Designing a nanobody against a DUF1289 domain protein

The target is a DUF1289 domain-containing protein from Gammaproteobacteria, and the sequence used may be just one domain of it. The site spans two helical stretches and the loops that follow them.

Target sequence: MKPNATTAMEQLIEEVRFTIPFELPVSDLCSGICNGCSKKLIDFLDIEIGDWEQRLQQGEKPGLGDIEKLAKTSRKIYRVLQKNKLV

Starting nanobody: EVQLQASGGGLVQAGGSLRLSCAASGRTDDIAIMAWFRQAPGKEREFVTAITWKGGRTSYTDSVKGRFTISRDNAKNTVYLEMNSLKPEDTAVYYCATLGSSNDFYYRNEDNYDYWGQGTQVTVSS

This is the structural model for those sequences.
């Protein structure tokens, strides 16, 4: 049985903030074209998560599709970071 | 193959402190996350805390927040669990485990962990 949608999104955001290295400095990300792509992906995900955190704080309820989309996007980005040895 | 050696357990009075260590050896270049789980008698094993190998980000189960601190020494391939303000309900066998970079990032689920130590007993008397 799934938690309610708000709880599920909050848990997903916590997991993403733990696993994705948002704190990496530009110098670690900008050593080549592939690492440039990683910076764009991390920045995109940072914006998406921050947007959801604010919307949840304001009482917006996410849909199940919102949770599935964020989870899928986060896993794709994580795989790119793995390939680039950033995680 | 990664081998994990947990140590530092023992008997301590409630309110006391212990420091656990988990040393990793073998093929340690693929470690992404190291975690502590615990299993009390008659209960299922539960997540306690985790730390990322890169960046040192930490996560704690609610019942230990503010009392336990996980840290890492990447040069020694070792994580530490500093346990303060111990309570009798913290009594358990504490296991360390590793999650590799090629695996799913659901770090609270014990089923996703690749390698496990044999555990170290922590007993907190009242």

Residues are numbered sequentially along each chain, with no antibody numbering scheme. All structures and binding effects here are computed rather than measured.

At the start, the binder's CDR1 and CDR2 gather around target Phe18, while CDR3 reaches both helices. Each mutant carries one swap and is compared with the parent sequence, meaning the best design so far.

Mutant 1. Against the parent sequence, Tyr107→Phe in CDR3 is predicted to leave binding about the same. Either ring packs against target Glu15 and Phe18, so the hydroxyl seems dispensable in this setting, although binder Asp104 loses its salt bridge to target Arg75. Tyr107 stays.

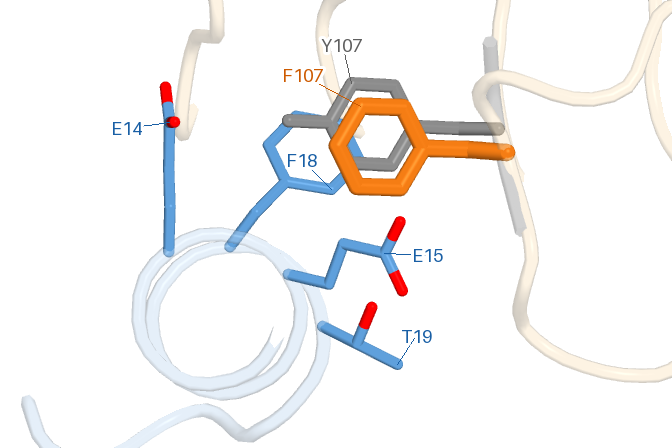
Tyr107→Phe beside target Glu14, Glu15, Phe18 and Thr19, with the old side chain gray, the new one orange and target residues blue. Each close-up shows one of several predicted models, with close polar atoms joined by dashes; some don't hold up in repeat predictions, and the text doesn't count them.

Mutant 2. With Thr52→Asn in CDR2, predicted binding holds roughly steady. Both small polar side chains touch target Phe18, and binder Phe105 picks up a contact with target Val16. With no clear benefit, the swap is set aside.

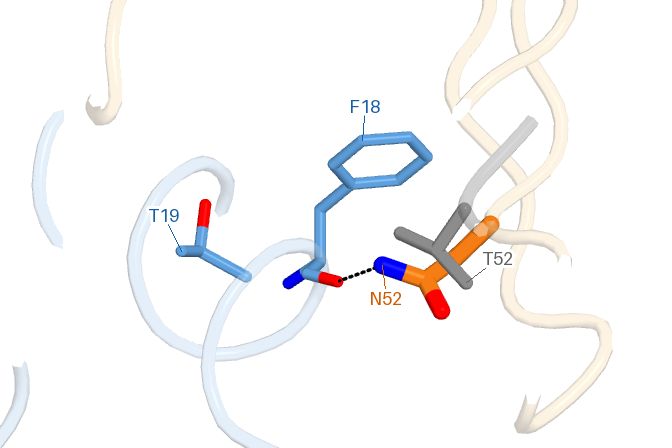
Thr52→Asn beside target Phe18 and Thr19.

Mutant 3. Following Ala50→Leu in CDR2, predicted affinity decreases. Alanine's methyl group lies against target Phe18, whereas the leucine version cannot be placed reliably on the target. Leucine suits an aromatic neighbor chemically, so the likely trouble is lack of room. Ala50 stays.

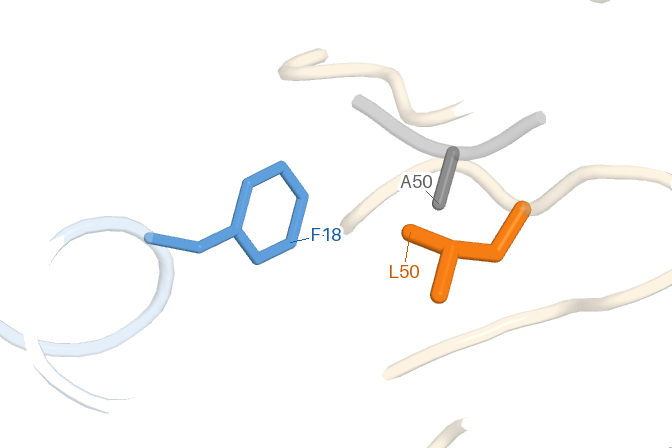
Ala50→Leu beside target Phe18.

Mutant 4. Arg57→Leu in CDR2 is predicted to make a poorer binder. The arginine lies against target Phe18, Pro21 and Glu23, hydrogen-bonds to the Phe18 backbone and forms a salt bridge with Glu23. Leucine can make neither polar interaction, which may explain the result, though its binding geometry is uncertain. The swap is dropped.

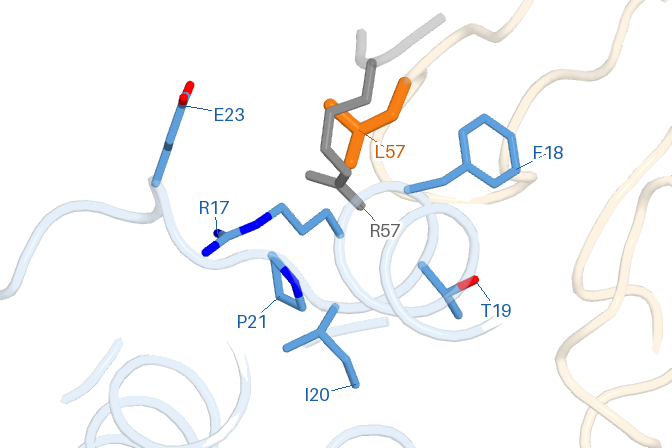
Arg57→Leu beside target Arg17, Phe18, Thr19, Ile20, Pro21 and Glu23.

Mutant 5. With Ser59→Trp in CDR2, modelled binding deteriorates. Serine is another small neighbor of target Phe18, and no trustworthy complex emerges with tryptophan. The large indole probably crowds the space that the target's ring occupies. Ser59 stays.

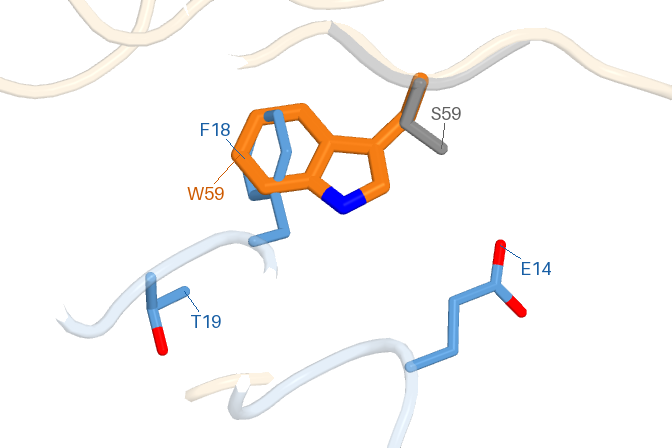
Ser59→Trp, with the mutant laid onto the earlier design's pose, beside target Glu14, Phe18 and Thr19.

Mutant 6. After Thr58→Ser in CDR2, predicted affinity is essentially maintained. Both residues only graze target Phe18, so removing a methyl group plausibly matters little. Elsewhere, binder Tyr106 stops packing against target Arg75 at no evident cost. The parent sequence is kept.

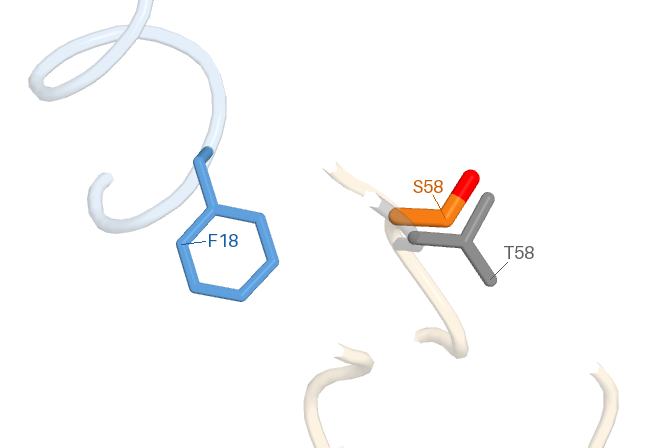
Thr58→Ser beside target Phe18.

Mutant 7. Arg108→Glu in CDR3 is expected to weaken binding. The arginine forms a salt bridge with target Glu14, and the swap replaces that attraction with two like charges. Repulsion is the natural inference, although the mutant's placement is too uncertain to show it. Arg108 stays.

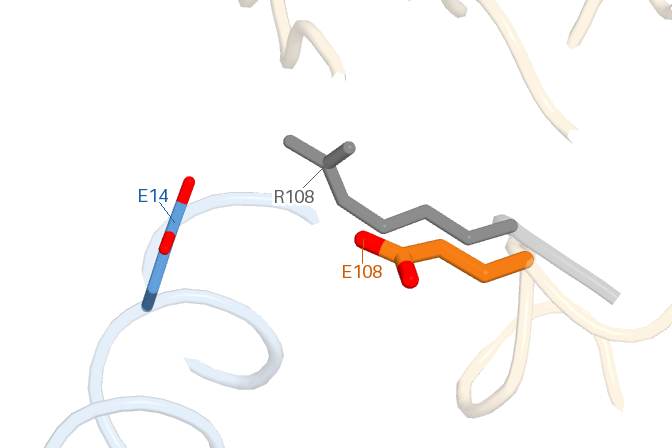
Arg108→Glu beside target Glu14.

Mutant 8. With Phe105→Met in CDR3, predicted binding improves greatly. Phenylalanine rests on target Thr19, Arg75 and Tyr78, and methionine keeps these contacts while adding Ser74. Its slim, flexible chain probably fits between the helices better than a rigid ring. Elsewhere, binder Tyr107 reaches target Thr19, and framework Lys65 gains a salt bridge to target Glu14. This mutant becomes the parent sequence.

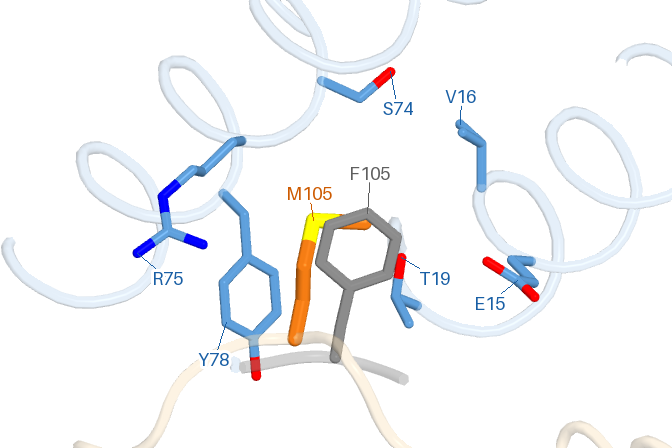
Phe105→Met beside target Glu15, Val16, Thr19, Ser74, Arg75 and Tyr78.

Mutant 9. When Ala50→Leu is made alongside Met105, predicted affinity falls sharply. Once more, alanine's contact with target Phe18 gives way to a complex that cannot be modelled reliably. Seeing this in two backgrounds supports the idea that space here is tight. Ala50 is retained.

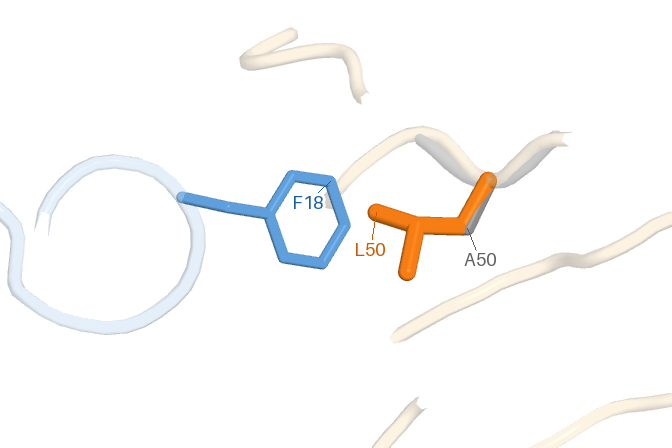
Ala50→Leu, with the mutant laid onto the earlier design's pose, beside target Phe18.

Mutant 10. Asn103→Gly in CDR3 is predicted to give a better binder. The hydrogen bond to target Gln82 comes from the binder's backbone, so it survives removal of the side chain. Nearby, binder Met105 gains target Ile20, and binder Tyr106 gains target Leu12 and Glu15. Glycine allows backbone angles that other residues resist, which may let the loop settle closer. The parent sequence now carries Gly103 and Met105.

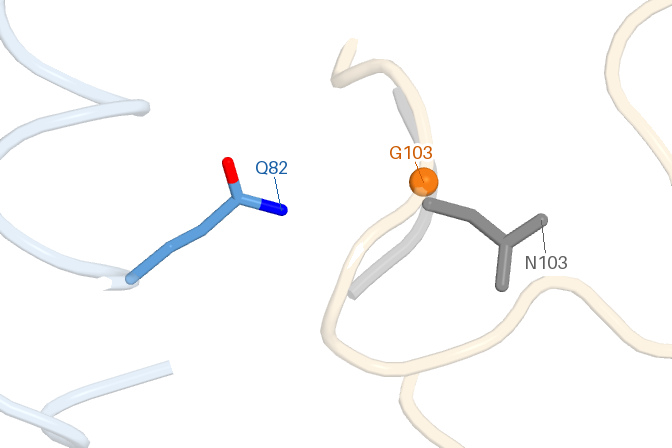
Asn103→Gly beside target Gln82.

Mutant 11. With Thr52→Asn in this new background, computed binding deteriorates. Position 52 still touches target Phe18, but binder Arg57 loses target Pro21 and binder Tyr106 loses target Glu15. Threonine's branched shape may support the fit better now that CDR3 has changed. A swap that is neutral in one parent need not be neutral in another, and Thr52 stays.

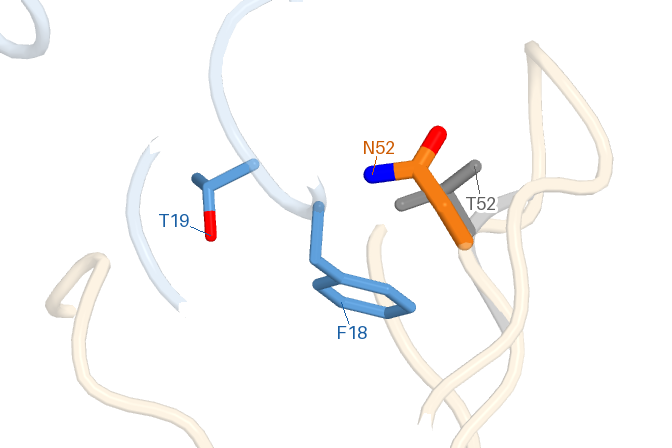
Thr52→Asn beside target Phe18 and Thr19.

Mutant 12. Following Tyr107→Phe in the same parent sequence, predicted affinity decreases. Both rings contact target Glu15, Phe18 and Thr19, while binder Met105 slips away from target Ile20. The local contacts do not explain why the hydroxyl matters now. Tyr107 is kept.

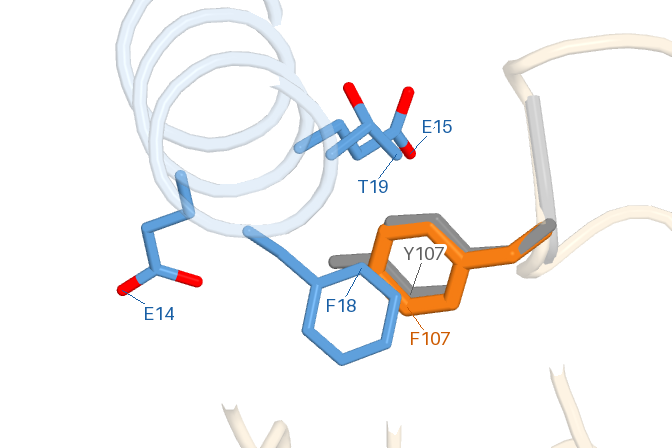
Tyr107→Phe beside target Glu14, Glu15, Phe18 and Thr19.

Mutant 13. Gly103→His in CDR3 is predicted to make a much poorer binder. The backbone bond to target Gln82 remains, but binder Lys54, Met105 and Tyr106 lose target Val87, Ile20 and Leu12, respectively. The last two are contacts that arrived with glycine, suggesting that a side chain here disturbs the seating of the loop. The swap is dropped.

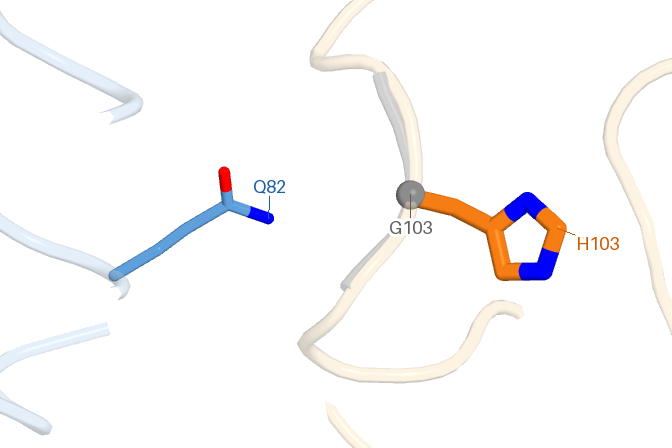
Gly103→His beside target Gln82.

Mutant 14. With Gly103→Tyr, modelled binding deteriorates steeply. Tyrosine gives up the backbone bond to target Gln82, instead hydrogen-bonding to Thr19 and packing against Thr19 and Tyr78. Meanwhile, binder Met105 loses target Ile20 and Tyr78, and binder Asp104 loses its salt bridge to target Arg75. The ring seems to win its contacts at its neighbors' expense, so Gly103 stays.

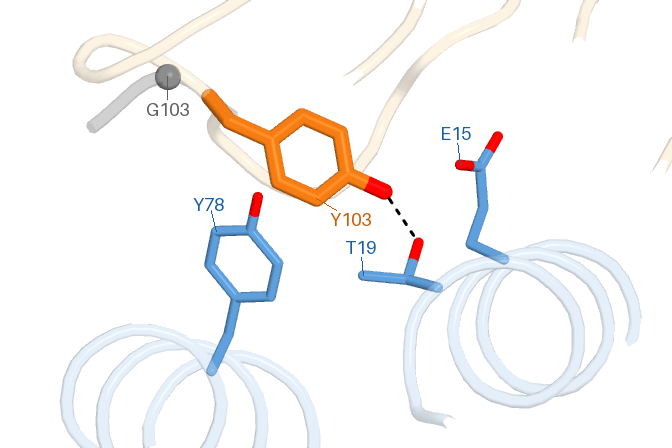
Gly103→Tyr, with the old binder laid onto the new pose, beside target Glu15, Thr19 and Tyr78.

Mutant 15. After Tyr106→Phe in CDR3, predicted affinity increases. The ring keeps its contacts with target Leu12, Glu15, Ala71 and Arg75 but gives up a hydrogen bond to the Ala71 backbone. Binder Met105 gains a backbone hydrogen bond to target Thr19, while binder Tyr107 loses touch with that residue. A hydroxyl must shed water to enter a partly nonpolar patch, and its bond here may not repay that cost. Phe106 joins the parent sequence.

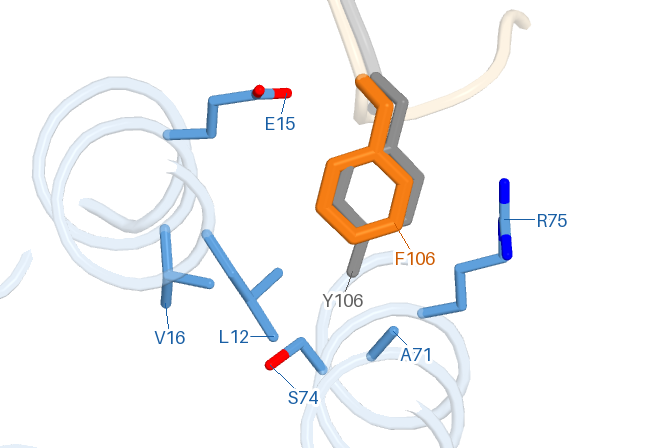
Tyr106→Phe beside target Leu12, Glu15, Val16, Ala71, Ser74 and Arg75.

Mutant 16. Met105→Tyr in CDR3 is expected to leave a far weaker binder. Tyrosine retains target Thr19, Ser74, Arg75 and Tyr78, but loses Val16, Ile20 and the backbone bond to Thr19. Binder Tyr107 regains target Thr19, yet binder Phe106 comes away from target Leu12, Glu15 and Ala71. Like phenylalanine before it, this ring appears too broad to sit as deeply as methionine. Met105 stays.

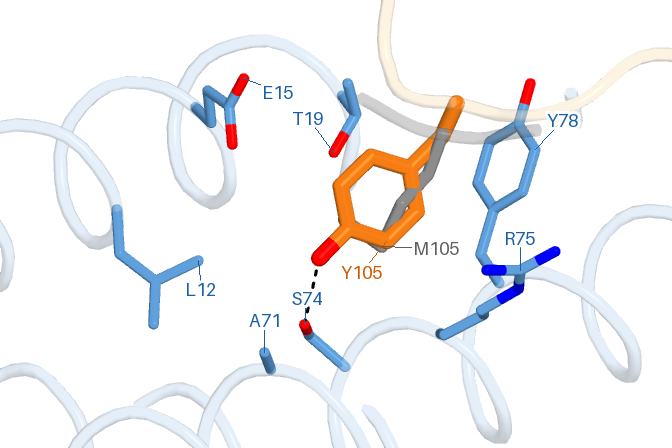
Met105→Tyr beside target Leu12, Glu15, Thr19, Ala71, Ser74, Arg75 and Tyr78.

The best design overall is mutant 15, which combines Asn103→Gly, Phe105→Met and Tyr106→Phe. It is predicted to bind far better than the starting nanobody, and its interface is modelled with confidence.

Final nanobody: EVQLQASGGGLVQAGGSLRLSCAASGRTDDIAIMAWFRQAPGKEREFVTAITWKGGRTSYTDSVKGRFTISRDNAKNTVYLEMNSLKPEDTAVYYCATLGSSGDMFYRNEDNYDYWGQGTQVTVSS

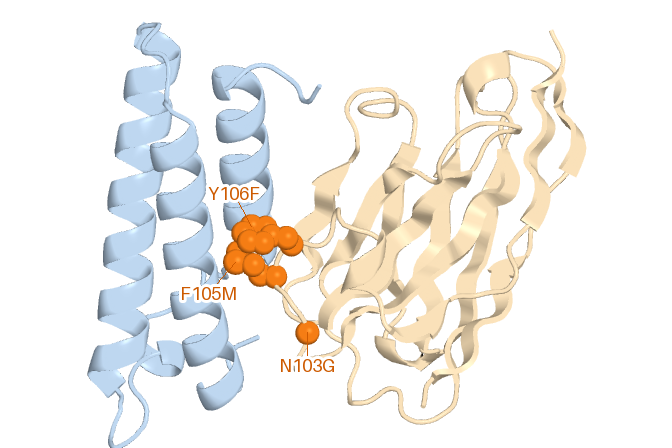
The whole final complex, with the target pale blue, the binder pale orange and the side chains that differ from the start as orange spheres.

For this target, the predictions favor a CDR3 that fits closely against both helices. That means glycine at binder position 103, a flexible nonpolar methionine at 105 reaching target Val16 and Ile20, and phenylalanine at 106 against target Leu12 and Ala71. Around target Phe18, they favor keeping the binder's compact Ala50, Thr52 and Ser59, together with Tyr107 and with Arg57, which hydrogen-bonds to the target backbone.

The final model also pairs opposite charges: binder Arg108 with target Glu14 and Glu15, binder Lys65 with Glu14, and binder Asp104 with target Arg75. Among these binder residues, only Arg108 is tested by a swap. The predictions argue against bulk at binder positions 50, 59 and 103, an aromatic ring at 105, a purely nonpolar side chain at 57 and a negative charge at 108.